The target was a DUF3293 domain-containing protein from Roseobacteraceae, possibly a single domain of it, with the sequence: MDPSDVSSEKVAAYEATHYQVGSGTDAFVMRVGKFSANLNALFERNEKDCAIFITAFNPLGETQGIEANEEAQSRLYEQLCAITEVVIEGVGADPTGAWPPEASYLALGVDQKMAEHLGRSFRQDVVLWAGADAVPRLLFLR

The starting binder was a nanobody, numbered here sequentially rather than by an antibody scheme: DVQLQESGGGLVQAGGSLRLSCAASGSTLGDIAAGWWRQAPGKEREFVARIFLAEEIQLADSVKGRFTISIDSAENTLALQMNRLKPEDTAVYYCFAVDGDLYWGQGTQVTVSS

Modelled complex:
């Protein structure tokens, strides 16, 4: 596979993914291409109009060890917390259970250019991004 | 390796102005995200402002209309212009930059007296 290409199978997997935000009874799920009333409420409450959902796990889509993933995730968290006030833990989950959940973060106030920059810095194939319409979409980075 | 050095802090009367500067080496500020956080004694750090690609700006609500953030590309410095200062703006101000990793300055004290 060309490292610059994301296969249609991977795209379908991303589109089927449940992007879980928060934990417990206040948690909500986002889906690619679907309006998220909960995300919209977060935007209004925090006076933001965009968000990234991103993981530092498995750069280039290649599985790596738990320690490396946690170190990368820690670096990601620190950077997100420096550039925005609103960072919430999240999880990218396969509703069928075909692959393990990936720890992620939702960060508000990250415009599309910055989201692309962060995604490339952490060598991710795709990040999820939503603008003011609160409709998450895939940003393909390779 | 990125190094950041703040300057411009000091004592100022309420209603006055200060301009903070953050000189960077090892990175070009206009190509990355950089900004300011502050911490008052006994309080958690608080976001102040950030700028990305020298043009995408966010400010904390508490400073909108009073503070301006900018980059001087020729000097490779980040600036925070602080106007109409209030006693609650008293804090140590830290600049940061994100260039593959997160880098912090050592901080500069701003004290606003009533």
């Amino acid at each position: 596979m060309d490292p610059s290409d994301v296969s249609s199978e991977k795209v379908a997997a991303y589109e089927a993914t449940h992007y879980q935000v928060g934990s417990g009874t206040d948690a909500f799920v986002m889906r690619v291409g679907k309006f998220s009333a909960n995300l919209n409420a977060l935007f209004e409450r925090n006076e933001k109009d965009c968000a990234i959902f991103i993981t530092a796990f498995n750069p280039l889509g290649e599985t790596q060890g738990i320690e490396a993933n946690e170190e990368a995730q820690s670096r990601l968290y620190e950077q997100l917390c420096a550039i925005t006030e609103v960072v919430i833990e999240g999880v990218g989950a396969d509703p069928t259970g075909a692959w393990p959940p990936e720890a992620s973060y939702l960060a508000l106030g990250v415009d599309q250019k910055m989201a692309e920059h962060l995604g490339r810095s952490f060598r991710q194939d795709v990040v999820l991004w939503a603008g003011a319409d609160a409709v998450p979409r895939l940003l393909f980075l390779r | 390796d990125v190094q950041l050095q703040e300057s411009g802090g000091g004592l100022v009367q309420a209603g006055g102005s200060l301009r903070l500067s953050c000189a960077a080496s090892g990175s070009t500020l206009g190509d990355i995200a950089a900004g300011w956080w502050r911490q008052a004694p006994g309080k958690e750090r608080e976001f102040v402002a950030r700028i990305f690609l020298a043009e995408e700006i966010q400010l904390a609500d508490s400073v909108k209309g009073r503070f301006t953030i900018s980059i001087d590309s020729a000097e490779n410095t980040l600036a925070l212009q602080m106007n109409r200062l209030k006693p609650e703006d008293t804090a140590v101000y830290y600049c940061f930059a994100v260039d593959g990793d997160l880098y912090w300055g050592q901080g500069t004290q701003v004290t606003v007296s009533s």

The site on the target comprised helical residues R75, E78, Q79, C81, A82, I83, K113, M114 and H117, strand residue C50, and loop residues E47, T84, E85 and G109 to D111. The nanobody initially met it through CDR2, CDR3 and the framework, where W37 lay against target A82 and F47 against target E85. All structures and outcomes described here were computed, and none was measured experimentally. Each step made substitutions in the running best and was compared with it.

## Step 1: CDR2 and CDR3

E55D+F96I reduced predicted binding. Binder E55 had formed a salt bridge with target K113, while F96 had packed against target A82 and I83. Shortening the acid or removing the ring might have weakened these contacts, but the variant had no reliable pose in which to check.

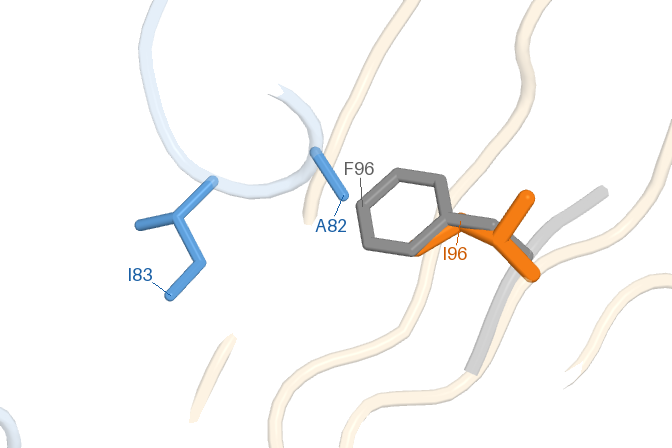
F96I beside target A82 and I83, with the old side chain gray, the new one orange and target residues blue. The close-ups each come from a single predicted structure, whose polar contacts are dashed; only those that persist from model to model count as bonds in the text.

## Step 2: CDR3

Predicted affinity fell with F96Y+G100H. The pair added a hydroxyl to the ring facing nonpolar target A82 and I83, and a side chain to the glycine whose backbone had hydrogen-bonded to target Q79. The complex could not be modelled with confidence, and either substitution could have been responsible.

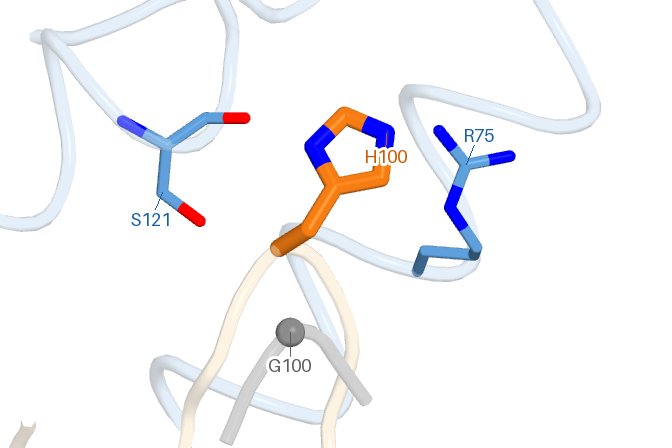
G100H with target R75 and S121.

## Step 3: CDR2 and CDR3

With E56Q+F96L, predicted binding was reduced. Binder E56 had rested against target D111, a like charge, so a neutral amide should have eased repulsion. Loss of the F96 ring may have outweighed this, although the uncertain pose left the cause open.

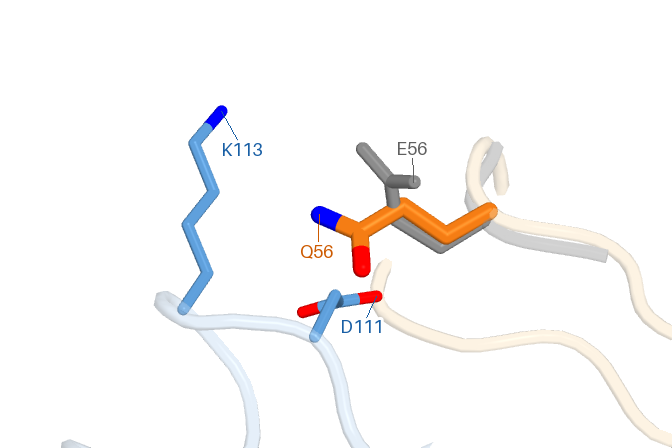
E56Q near target D111 and K113, with the variant laid onto the earlier pose.

## Step 4: CDR1

A33L lowered predicted affinity. The alanine had only grazed target I83 and M114, and the leucine variant found no dependable placement. A branched side chain may have crowded this spot.

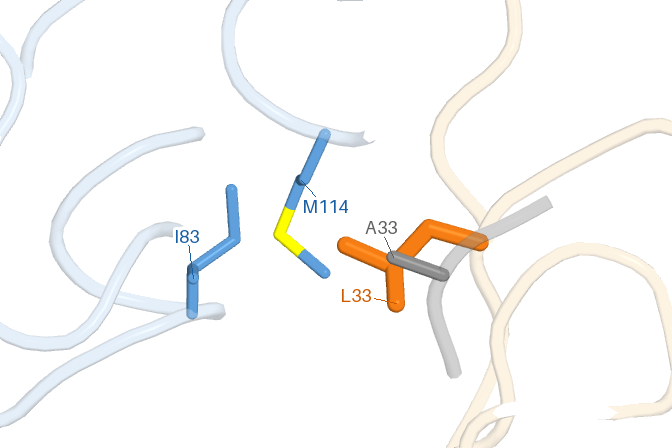
A33L next to target I83 and M114.

## Step 5: CDR2

F52L improved predicted binding and became the running best. The phenylalanine had lain against target K113, M114 and H117, whereas the leucine met target I83 in a shifted pose. Binder A33 now packed against target M114, and binder R50 gained a hydrogen bond to the target A82 backbone and a salt bridge with target E85. Framework W37 and F47 lost their contacts with target A82 and E85, respectively. The smaller side chain may have let the nanobody settle more favorably.

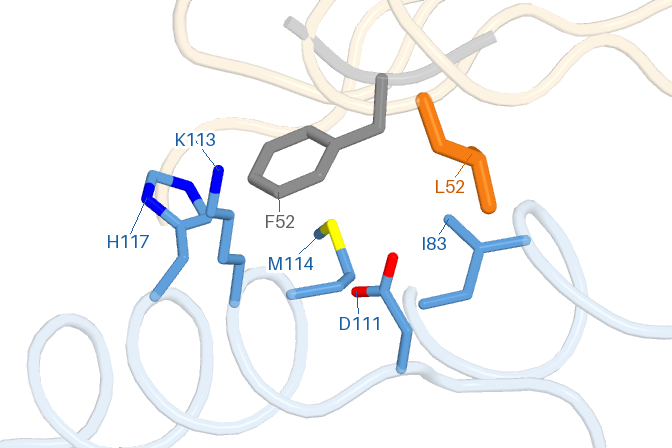
F52L among target I83, D111, K113, M114 and H117.

## Step 6: CDR2 and CDR3

E56H+G100F reduced predicted binding. Histidine removed the negative charge near target D111, while phenylalanine replaced a glycine whose backbone now hydrogen-bonded to target R75 and Q79. No convincing pose emerged to distinguish their effects.

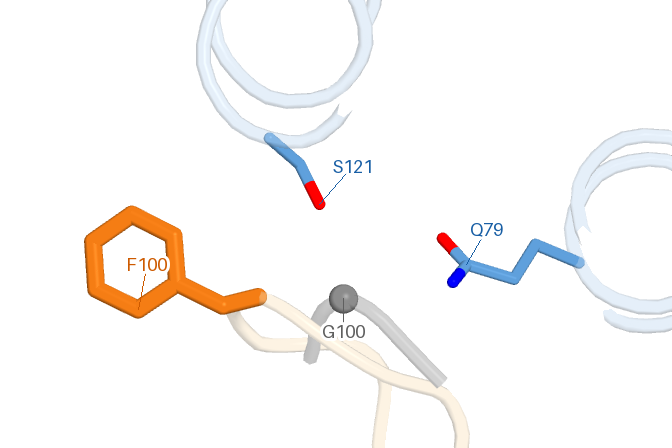
G100F with target Q79 and S121.

## Step 7: CDR3

With G100F alone, predicted affinity fell sharply. The glycine's backbone bonds to target R75 and Q79 could no longer be assessed because the placement was unreliable. In this design, the loop may have been poorly positioned to accommodate a ring.

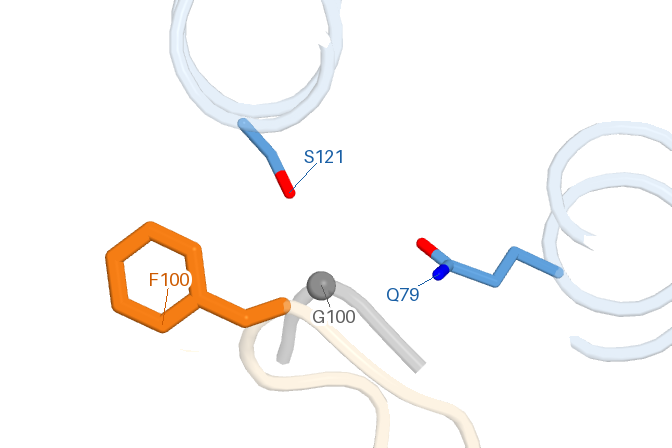
G100F near target Q79 and S121.

## Step 8: CDR1 and CDR3

Predicted binding was greatly reduced by T28I+G100F, and the pose was again uncertain. Binder T28 had made no consistent contact with the target. G100F had caused a large loss by itself, and the isoleucine offered no apparent rescue.

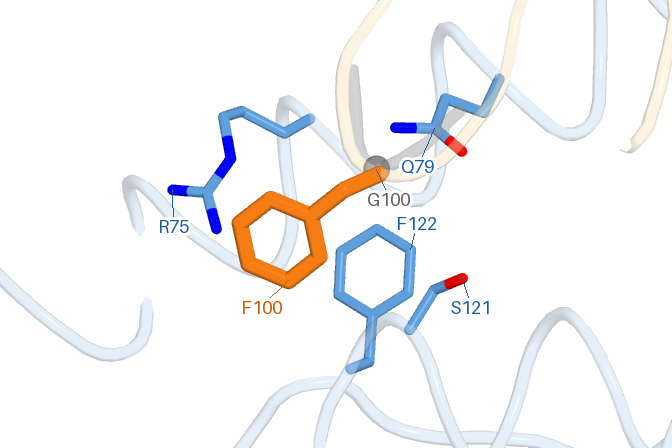
G100F with target R75, Q79, S121 and F122.

## Step 9: CDR1

A33V brought a steep fall in predicted affinity. The alanine had been packed against target M114, and the valine variant could not be placed with confidence. Together with the leucine result, this suggested little room for a branched side chain.

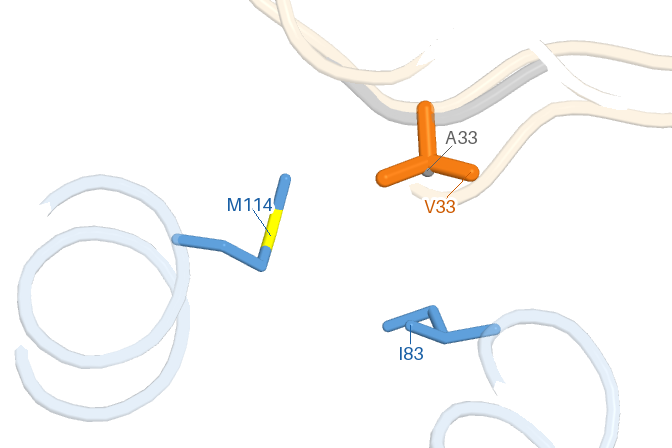
A33V beside target I83 and M114.

## Step 10: CDR3

Predicted affinity rose with V98I+L102V, and the pair was carried forward. Binder residue 98 kept its contact with target Q79 but left I83, while residue 102 added target Q79 to its contacts with E78 and A82. As the pose shifted, framework W37 regained its packing and backbone hydrogen bond at target A82 and also reached E85. Binder R50 lost its bonds to target A82 and E85, and L52 moved off target I83. The reshaped nonpolar pair may have fitted the helix better, though neither substitution was tested alone.

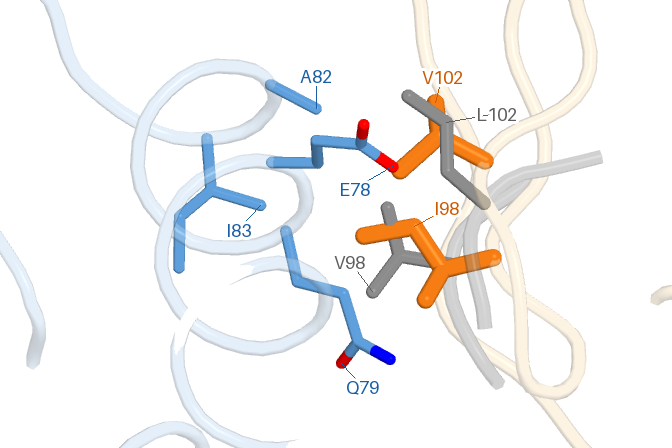
L102V and V98I against target E78, Q79, A82 and I83.

## Step 11: CDR2

E56N reduced predicted binding. The glutamate had packed against target K113 close to the like-charged D111, whereas the asparagine hydrogen-bonded to D111. The pose also moved: binder R50 regained its salt bridge with target E85 and binder L53 met target K113 and M114, but W37 lost its hydrogen bond to target A82, and both W37 and F47 left target E85. These framework losses may have cost more than the new contacts returned.

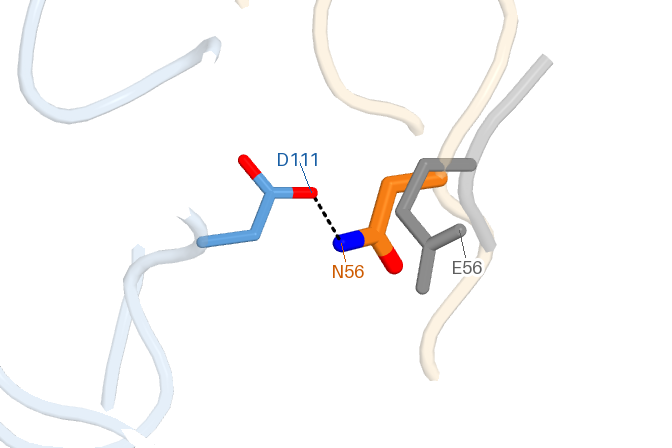
E56N at target D111, with the old binder laid onto the new pose.

## Step 12: CDR2

R50N left predicted binding essentially unchanged and was not kept. The arginine had packed against target I83 and M114 and formed a salt bridge with target D111. Asparagine instead hydrogen-bonded to the target I83 backbone, and binder I98 gained contact with I83. The positive charge thus seemed dispensable when another polar contact replaced it.

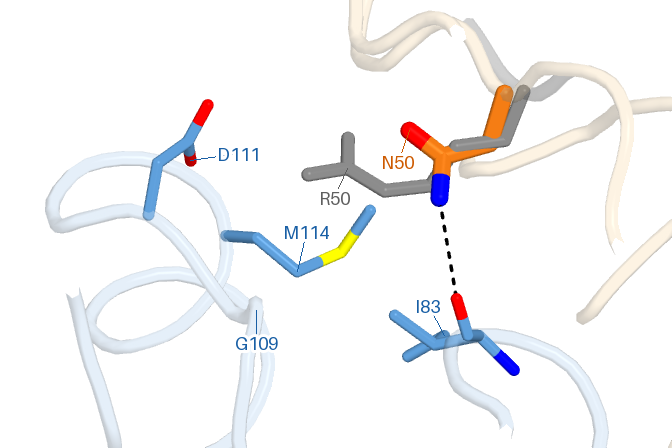
R50N among target I83, G109, D111 and M114.

## Step 13: CDR2 and CDR3

Predicted affinity fell heavily with Q58K+F96L, and no trustworthy pose remained. Binder Q58 had only brushed target G109, whereas F96 had covered target A82 and I83. Loss of the ring was a plausible cause, but the added lysine could not be excluded.

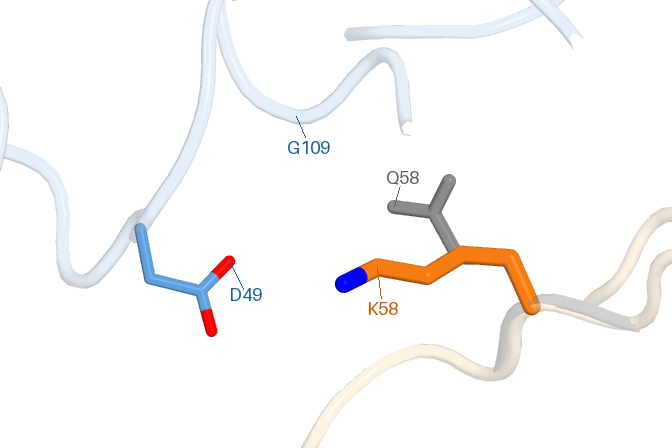
Q58K near target D49 and G109, with the variant laid onto the earlier pose.

## Step 14: CDR2

R50Y greatly improved predicted binding, giving a new running best. Tyrosine preserved the packing against target I83 and M114 and replaced the salt bridge with hydrogen bonds to the side chain and backbone of target D111. A rigid ring with a polar tip appeared well suited to this nonpolar patch bordered by an acid.

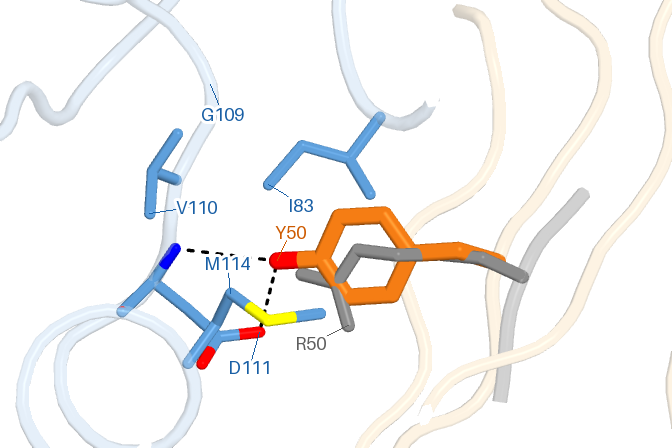
R50Y among target I83, G109, V110, D111 and M114.

## Step 15: CDR2

Predicted binding was about the same with Q58S, which was not retained. The glutamine had lightly touched target C50, G109 and D111, and serine grazed only G109. Binder E56 gained packing against target D111, while Y50 lost its bond to that residue's backbone. Position 58 seemed to contribute little directly.

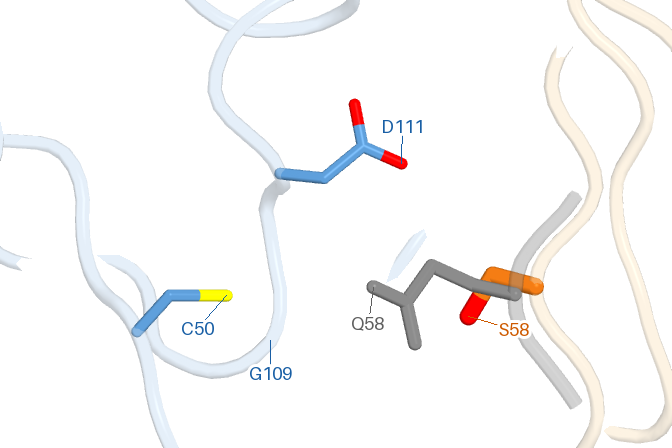
Q58S with target C50, G109 and D111.

## Step 16: CDR1

D31E made no appreciable difference to predicted affinity, so the running best stood. The aspartate had lacked a stable target contact, and the longer glutamate only just reached target H117, consistent with a peripheral position.

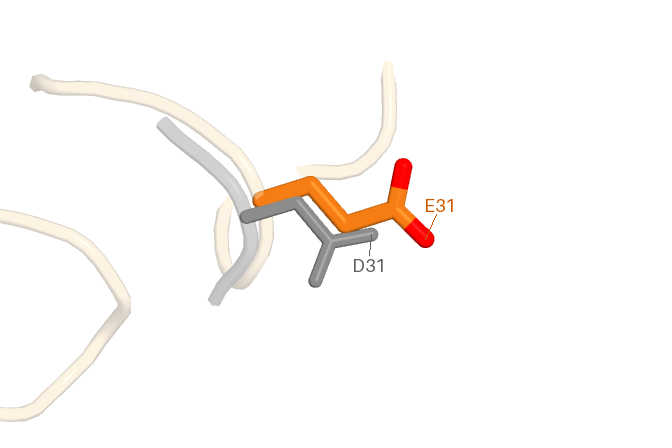
D31E, with no target residue close enough to be drawn.

## Step 17: CDR2

Y50F sharply reduced predicted binding. It retained the ring that had packed against target I83 and M114 but removed the hydroxyl, and the pose became unreliable. Arginine, asparagine and tyrosine had each made a polar contact here, suggesting that the position needed one and that tyrosine's bonds to target D111 were central to its advantage.

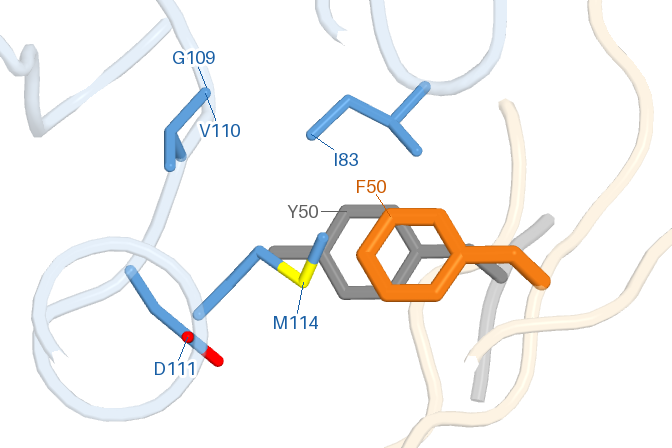
Y50F among target I83, G109, V110, D111 and M114.

## Step 18: CDR1 and CDR3

With A33P+G100F, predicted affinity rose, and both substitutions were kept. Proline maintained the alanine's packing against target M114 and extended it to H117, its compact ring perhaps fitting where branched side chains had not. F100 retained the backbone bond to target Q79 and added a backbone bond and packing at target R75. Framework W104 also gained contact with target A82. The earlier losses with G100F had preceded V98I+L102V and R50Y, so those changes, the proline or both may have made the ring acceptable. Neither new substitution could be credited alone.

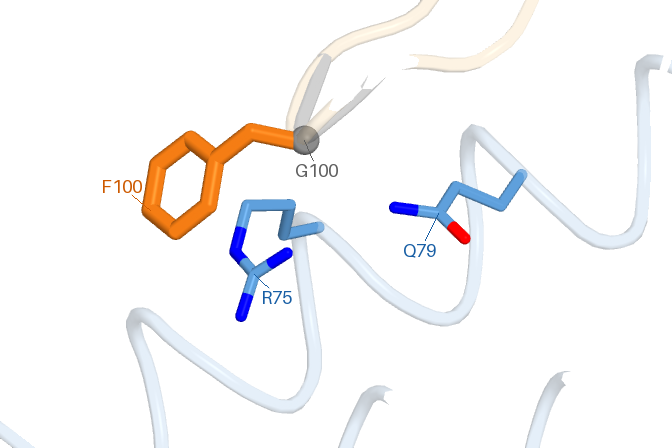
G100F against target R75 and Q79.

## The final design

The best design overall carried A33P+R50Y+F52L+V98I+G100F+L102V. Its predicted binding was greatly improved over the start, and its interface was modelled with confidence. Its sequence was: DVQLQESGGGLVQAGGSLRLSCAASGSTLGDIPAGWWRQAPGKEREFVAYILLAEEIQLADSVKGRFTISIDSAENTLALQMNRLKPEDTAVYYCFAIDFDVYWGQGTQVTVSS

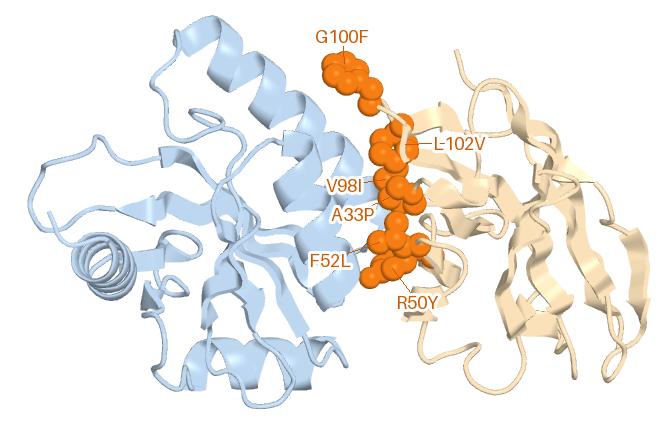
The final complex, with the target pale blue, the binder pale orange and side chains differing from the start as orange spheres.

## What the target favored

The predictions favored nonpolar coverage of the target helix bearing E78, Q79, A82 and I83, supplied by binder F96, I98, V102 and W104. Framework W37 and F47 extended this surface to target E85 and hydrogen-bonded to the target backbone. Binder position 50 was best served by a ring with a hydroxyl, packing against target I83 and M114 while bonding to D111. Against target M114 and H117, the models preferred leucine to phenylalanine at binder position 52 and a compact residue, alanine or proline, at 33. At binder position 100, backbone bonding to target Q79 persisted, while phenylalanine against target R75 was favored only in the final context.

The predictions argued against branched side chains at binder position 33 and against removing the Y50 hydroxyl. Every variant that replaced F96 fared worse, although each carried another substitution. Removing the charge of binder E56 never gave a net gain, despite its proximity to target D111. Binder positions 31 and 58 tolerated glutamate and serine, respectively, without predicted benefit.